A single tryptophan sat among the tyrosines, phenylalanines and glutamates of the site we are going to look at. It belonged to a cyclic nucleotide-binding domain protein from Alteromonadales, and the binder was a nanobody of 116 residues. Every structure and every effect on binding here was a prediction model's plausible guess, and none was measured.

The target, possibly one domain of a longer protein, was: MTVLSAFTPQSATELAIKPLWQYLLSLGAKPAALTPLLTQARILEPQPNELLLSQGEQQTSAYYVVDGIVRACHYAQEGTERCKEFYFEGELCFLYISWLKQEVAPYQLEAVTRCKLVQMPLSILDDAGMQGVQLALLKQQLLYKEQKEAFLLLNTPEQRYLYLLEHFPLWVARLTHAQLANYIGITAISLSRIRKRLQDSR

The starting nanobody was: QVQLVESGGGLVRTGGSLRLSCAASGSIFSNYPVKWYRQAPGLQREWIATIYPSGSTSYASSVEGRFTGSRENEETVYLYLNNLEPEDTAVYYCEVWIKSEFESYWGQGTQVTVSS

Folding the sequences together gives this model.
Amino acid sequence: MTVLSAFTPQSATELAIKPLWQYLLSLGAKPAALTPLLTQARILEPQPNELLLSQGEQQTSAYYVVDGIVRACHYAQEGTERCKEFYFEGELCFLYISWLKQEVAPYQLEAVTRCKLVQMPLSILDDAGMQGVQLALLKQQLLYKEQKEAFLLLNTPEQRYLYLLEHFPLWVARLTHAQLANYIGITAISLSRIRKRLQDSR
Amino acid sequence: QVQLVESGGGLVRTGGSLRLSCAASGSIFSNYPVKWYRQAPGLQREWIATIYPSGSTSYASSVEGRFTGSRENEETVYLYLNNLEPEDTAVYYCEVWIKSEFESYWGQGTQVTVSS
């Protein structure tokens, strides 16, 4: 812990980016590689539904979620929404497929709630002192996707919803019925039936 | 790997106050929200509060206005329980969910008993 004294805030700007700075250090960033954040990071406070990244645009930034929820969604030409992921407090939000393949965003990123975010240039990850961070981010993403896939395969719809109630009541309170259903891989109708059944048996 | 320990429980009279602590084995509270739950005998575990890394807080309606959470540092959070009533009697737990592991880590709990 005392080794982390390499970052001691000296200004209001440094204090505001501290959560992102500490997060990147925890993933193995070299302190010198983080220096660009002092001049290049921005604090954003988007309102619900404000866009951070448009579908079809080049991704140039990542967003650390200090408070609020961000989501990644695809909007088809007919207006159909398919939400692929939600990002909560403590997460660095960006699209991995766009980063890895160097392709335009296949999803948009938008605020679900009022948020407080620290925006950083994604190119900061390219620094040699950030190789540990890149590895940690990829490892975390792979483990998450593997475990969520197992969660969806091994649990019934009711078991999935009960898990959310027990462990993530704020997600249940902060997301729409449709968003919750989408996150646990069921239809909104199925979720409505599950919620009704659990309420009646209580 | 991640270890959480609650403390500060005890016996208190109706109307009394207690301060609960949740201590982590590492500096995880700088990156992860800490949730407080309680479980009374024979009842389901109930979420009661969340303390975010920013210091922001959210509360269940059953405790809002009486309970206050705060983050002391990267390893410790507090939950202040005020105007306690007999129905607040429960084992109180802190919990952190780590998305990259898809795993919850819980403490062992601290008993709060409110006598009339």

Numbering ran straight along each chain, without any antibody scheme. Every swap was made in the binder, and every mutant was built from and compared with the best design so far, the incumbent.

## Threonine at 100

S100T likely left complex formation unaffected. In the binder's CDR3, Ser100 had rested against the target's Gln140, and threonine, with its extra methyl, also reached Leu143. But the pose shifted, and the binder's Glu74 lost its hydrogen bond to the target's Gln22, so gain and loss may have cancelled. The starting design stayed.

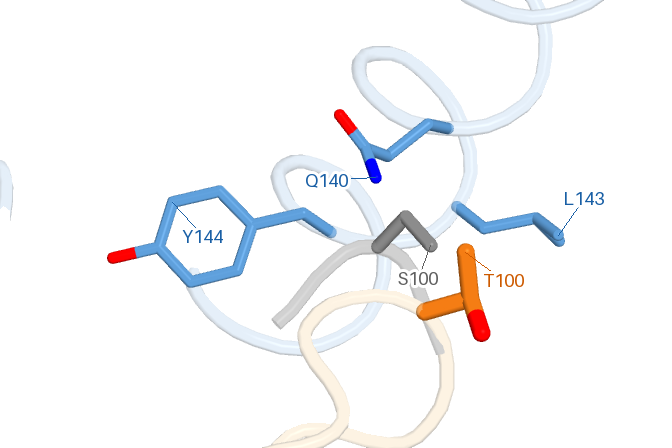
S100T beside the target's Gln140, Leu143 and Tyr144, with the old side chain gray, the new one orange and target residues blue. Each close-up shows one of several predicted models, with close polar atoms joined by dashes; the text counts only contacts that most of the models share.

## Positions 100 and 103

Given S100W and E103Q, the nanobody was predicted to bind better. Trp100 lay against the target's Gln140 and Leu143 and added a backbone hydrogen bond to Gln147. The binder's Glu103 had had no stable partner, and glutamine only grazed the target's Tyr163. In CDR1, Asn31 gained a hydrogen bond to the target's Ser26. A broad ring plausibly suited that helical surface, though the two swaps were not separated. This mutant became the incumbent.

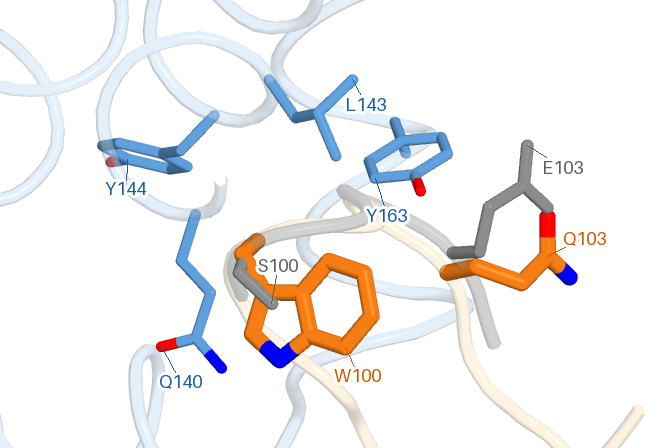
S100W and E103Q with the target's Gln140, Leu143, Tyr144 and Tyr163.

## Positions 100 and 102

The W100P and F102L mutant was one to drop, with far worse predicted binding. The model could no longer place the binder reliably. Besides losing the tryptophan, CDR3 had lost Phe102, which nestled among the target's Tyr144, Gln147, Lys148, Phe151 and Tyr163. Both replacements offered less surface, and proline may also have distorted the loop.

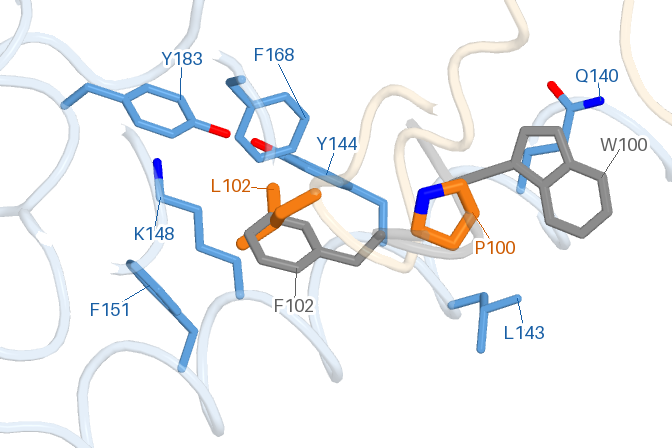
W100P and F102L with the target's Gln140, Leu143, Tyr144, Lys148, Phe151, Phe168 and Tyr183.

## Glycine at 104

S104G probably made no real difference to complex formation. The binder's Ser104 had only brushed the target's His167, while glycine formed a hydrogen bond with it, backbone to backbone. Elsewhere, the binder's Asn31 came off the target's Tyr23. The serine hydroxyl seemed dispensable here, but the incumbent stayed.

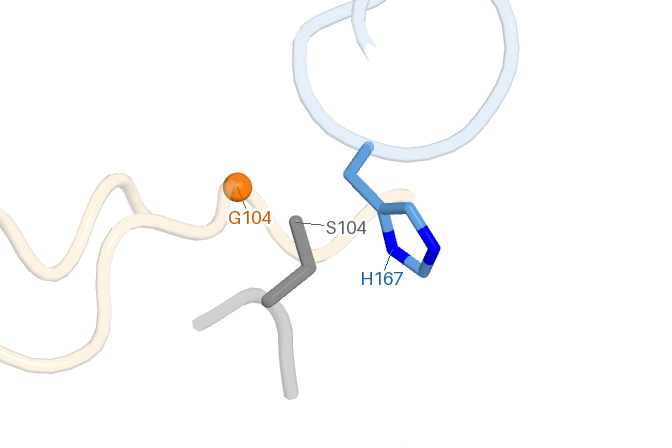
S104G next to the target's His167.

## Positions 31 and 100

With N31L and W100Q, the nanobody was expected to bind worse. The binder's Asn31 had touched the target's Tyr23 and hydrogen-bonded to Ser26, and Trp100 had covered the target's Gln140 and Leu143. Leucine could not make that side-chain bond, and glutamine lacked the ring. No dependable complex emerged to show which mattered, and neither swap was kept.

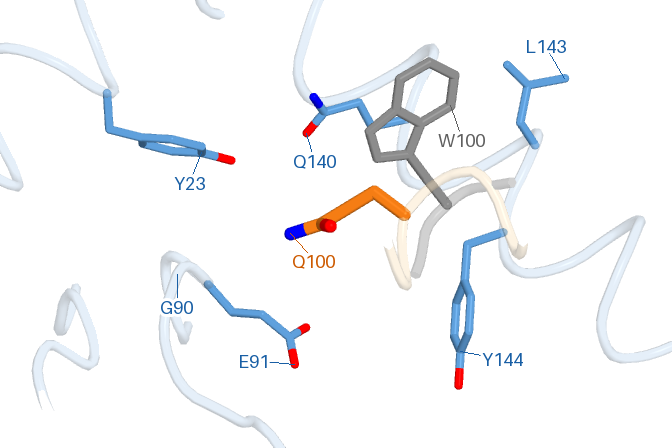
W100Q with the target's Tyr23, Gly90, Glu91, Gln140, Leu143 and Tyr144.

## Positions 50 and 97

The T50K and W97Y mutant was set aside, as it was predicted to bind worse. Thr50, in CDR2, had leaned on the target's Leu170, and Trp97, in CDR3, on the target's Phe168 and Trp171. Both swaps brought more polar groups to a greasy patch, which may explain the result, but the mutant's placement was too uncertain to tell.

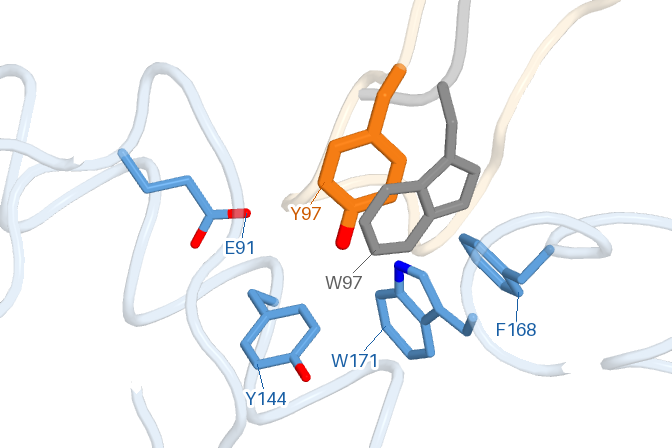
W97Y with the target's Glu91, Tyr144, Phe168 and Trp171.

## Glutamine at 95

E95Q likely favored complex formation. Glu95, at the base of the binder's CDR3, had scarcely reached the target's His167, whereas glutamine hydrogen-bonded to its backbone. An amide can donate a hydrogen bond where a carboxylate cannot, and it is cheaper to bury. The binder's Lys99 and Ser104 also settled against the target's Glu85 and His167 respectively, while Thr50 eased off the target's Leu170. This became the incumbent.

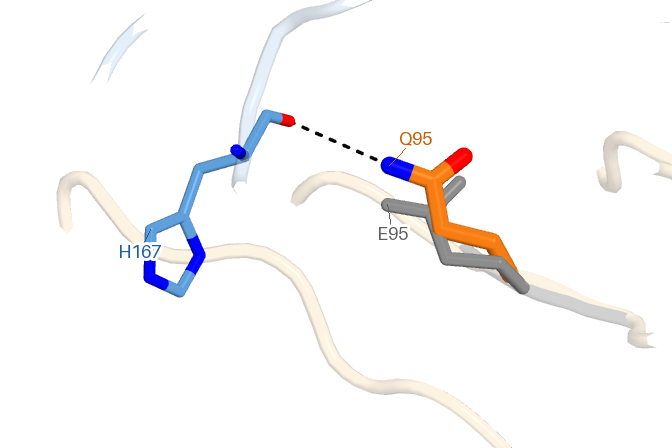
E95Q beside the target's His167.

## Positions 101 and 104

Once given E101G and S104R, the nanobody was predicted to bind far worse. The binder's Glu101 had only skimmed the target's Gln147, but Ser104 now sat against His167 and hydrogen-bonded to its backbone. Arginine may have been too bulky there, or glycine may have loosened the loop. The model found no convincing arrangement, and the pair was discarded.

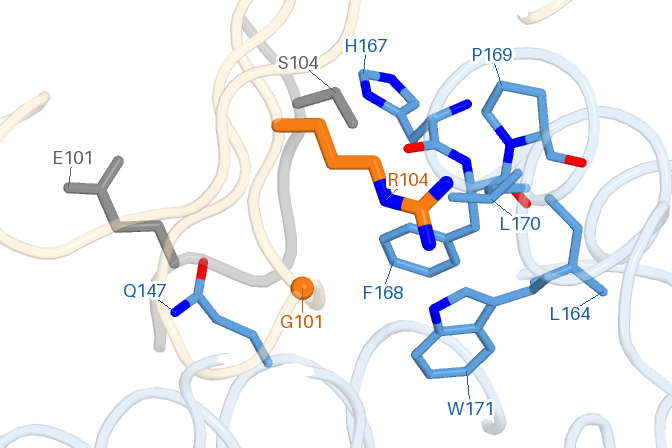
E101G and S104R laid onto the earlier design's pose, with the target's Gln147, Leu164, His167, Phe168, Pro169, Leu170 and Trp171.

## Positions 50 and 102

The T50S and F102L mutant was dropped for weaker predicted binding. Serine gave up the binder's faint contact with the target's Leu170. Leu102 still met the target's Tyr144, Gln147 and Lys148 and picked up Phe168, but lost the packing against Phe151 and Tyr163, keeping only the backbone bond to the latter. The binder's Gln95 and Trp100 also lost hydrogen bonds to the target's backbone. Leucine perhaps underfilled the pocket, although the serine may have contributed.

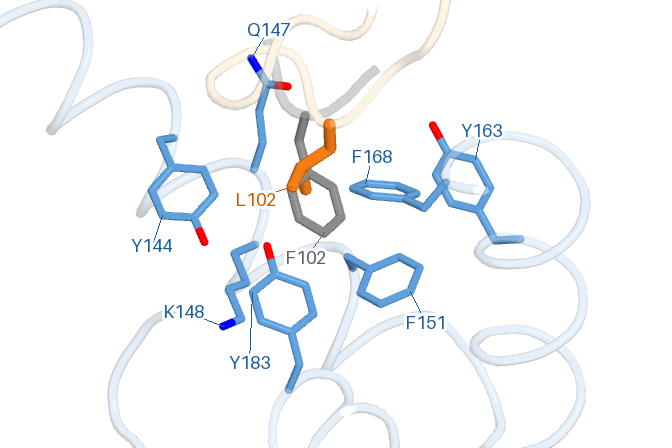
F102L among the target's Tyr144, Gln147, Lys148, Phe151, Tyr163, Phe168 and Tyr183.

## Glutamate at 102

F102E likely disfavored complex formation, and strongly. The binder's Phe102 had been surrounded by the target's Tyr144, Phe151 and Tyr163, and with glutamate the model could not settle on a complex. Even with the target's Lys148 nearby, trading a ring for a charge in that aromatic pocket was presumably too costly. The incumbent stayed.

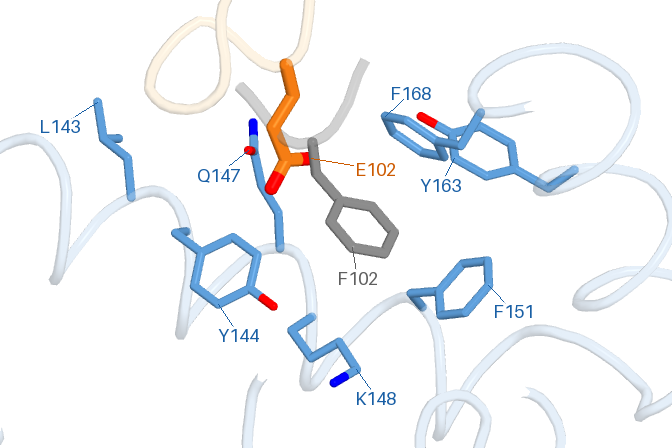
F102E with the target's Leu143, Tyr144, Gln147, Lys148, Phe151, Tyr163 and Phe168.

## Alanine at 102

Given F102A, the nanobody was expected to bind worse. Alanine simply removed the ring that had packed among the target's aromatics, and again no trustworthy placement appeared. Since no charge was introduced, the ring itself seemed to matter, and Phe102 was retained.

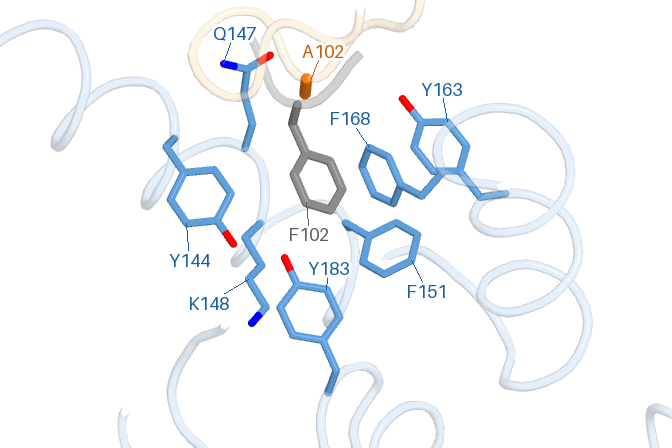
F102A laid onto the earlier design's pose, among the target's Tyr144, Gln147, Lys148, Phe151, Tyr163, Phe168 and Tyr183.

## Serine at 53

The P53S mutant, predicted to bind worse, was not kept. Proline and serine alike made only glancing contact with the target's Tyr64, so the contacts did not explain this. Perhaps proline had helped hold the binder's CDR2 in shape.

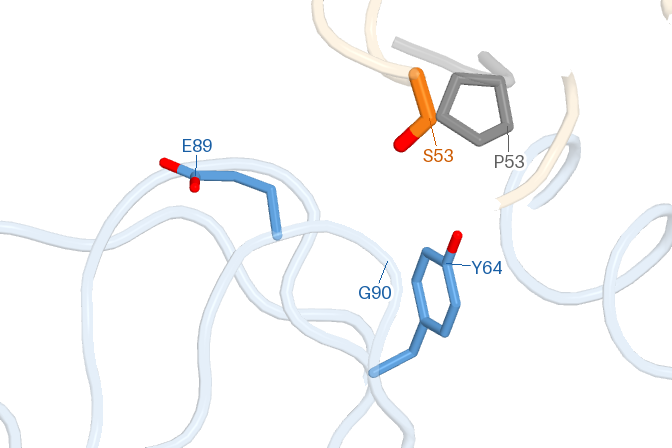
P53S near the target's Tyr64, Glu89 and Gly90.

## Positions 102 and 104

F102K with S104D likely disfavored complex formation by a wide margin. One charge replaced the binder's ring in the aromatic pocket, and another replaced the serine bonded to the backbone of the target's His167. No credible complex remained. The lysine fitted the pattern at 102, but the aspartate's share was unknown, and both were left behind.

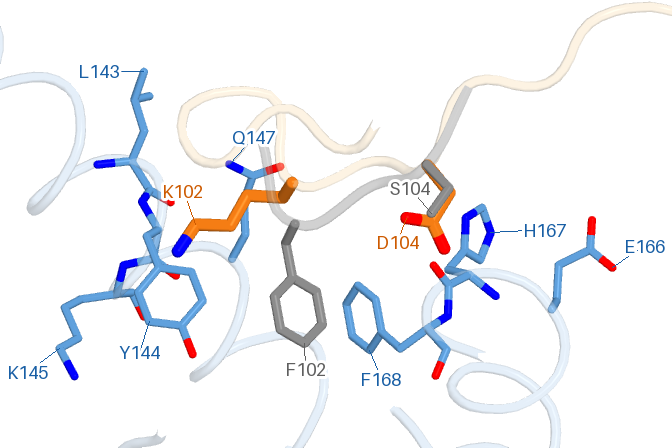
F102K and S104D laid onto the earlier design's pose, with the target's Leu143, Tyr144, Lys145, Gln147, Glu166, His167 and Phe168.

## Leucine at 97

With W97L, the nanobody was predicted to bind far better. Leucine packed against the same target residues as tryptophan had, Phe168 and Trp171. The change showed in its neighbors: the binder's Lys99 now lay against the target's Trp171, and Gln103 against His167. A compact, nonpolar side chain may have let CDR3 seat more snugly. Gln95 lost its bond to the target's His167 and Lys99 its packing on the target's Glu85, yet this became the incumbent.

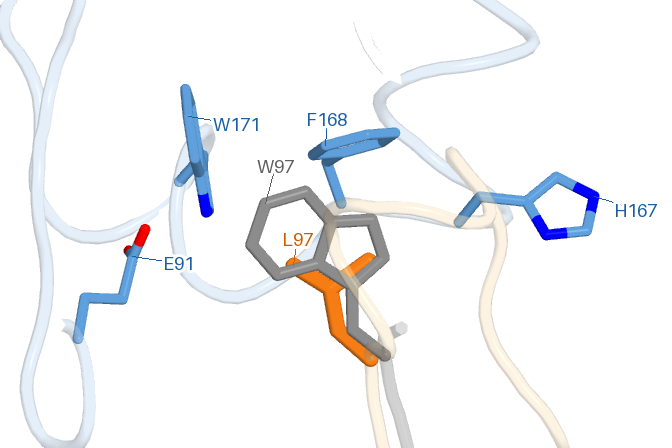
W97L with the target's Glu91, His167, Phe168 and Trp171.

## Proline at 52

The Y52P mutant brought no predicted gain or loss to speak of. Tyr52, in the binder's CDR2, had rested on the target's Glu89, and proline had no lasting contact. That packing apparently counted for little, though the incumbent kept its tyrosine.

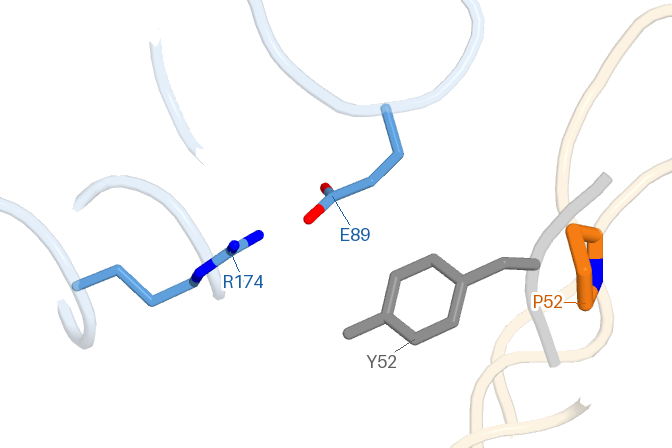
Y52P near the target's Glu89 and Arg174.

## Isoleucine at 31

N31I likely favored complex formation. The binder's Asn31 had offered a hydrogen bond to the target's Ser26, while isoleucine packed against both Ser26 and Tyr23. Covering the tyrosine with a nonpolar side chain was plausibly worth more than that polar bond. It also hinted that the earlier N31L and W100Q mutant had suffered at position 100, although leucine and isoleucine differ in shape. The swap was kept.

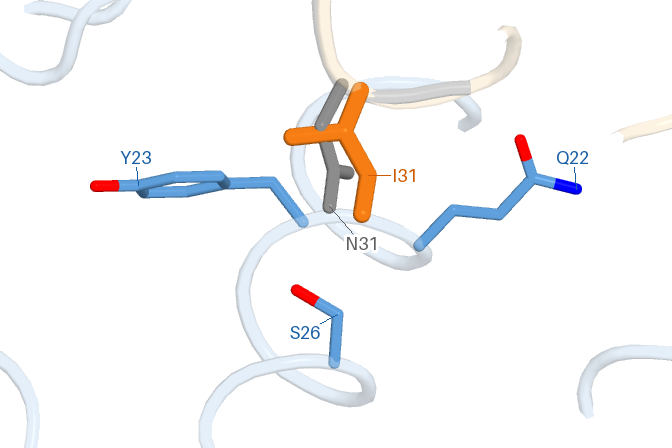
N31I with the target's Gln22, Tyr23 and Ser26.

## What the predictions favored

That mutant was the best overall. It carried N31I, E95Q, W97L, S100W and E103Q, and was predicted to bind far better than the start, with an interface the model placed confidently.

Its sequence was: QVQLVESGGGLVRTGGSLRLSCAASGSIFSIYPVKWYRQAPGLQREWIATIYPSGSTSYASSVEGRFTGSRENEETVYLYLNNLEPEDTAVYYCQVLIKWEFQSYWGQGTQVTVSS

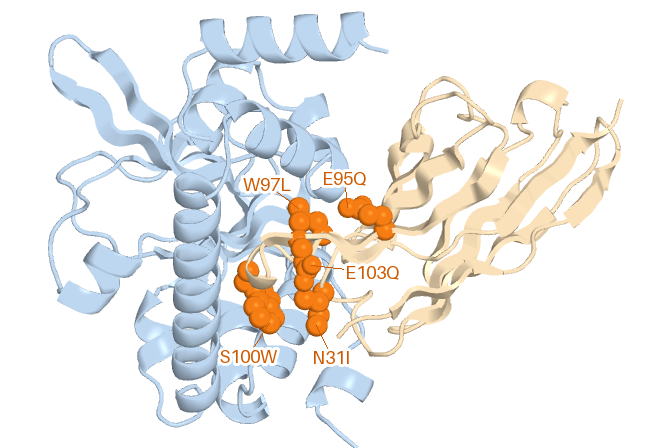
The whole final complex, with the target pale blue, the binder pale orange and the side chains that differ from the start as orange spheres.

So what did this target want? The predictions favored an interface carried by CDR3, with phenylalanine at 102 filling the pocket lined by the target's Tyr144, Phe151, Tyr163, Phe168 and Tyr183. They favored a compact hydrophobe at 97 against the target's Phe168 and Trp171, and tryptophan at 100 over the target's Gln140 and Leu143, a gain that came jointly with glutamine at 103. Near the target's His167, they preferred neutral glutamine at 95 and accepted serine or glycine at 104. In CDR1, they favored isoleucine against the target's Tyr23.

The binder's Lys99 formed salt bridges with the target's Glu85 and Glu91, its Arg45 paired with Glu166, and its framework aromatics covered the target's Pro169 and Leu170, though none of these was varied. The predictions argued against shrinking or charging position 102 and against trading Pro53 for serine. Less certainly, since those swaps came in pairs, they also argued against giving up Trp100 or putting a charge at 50 or 104.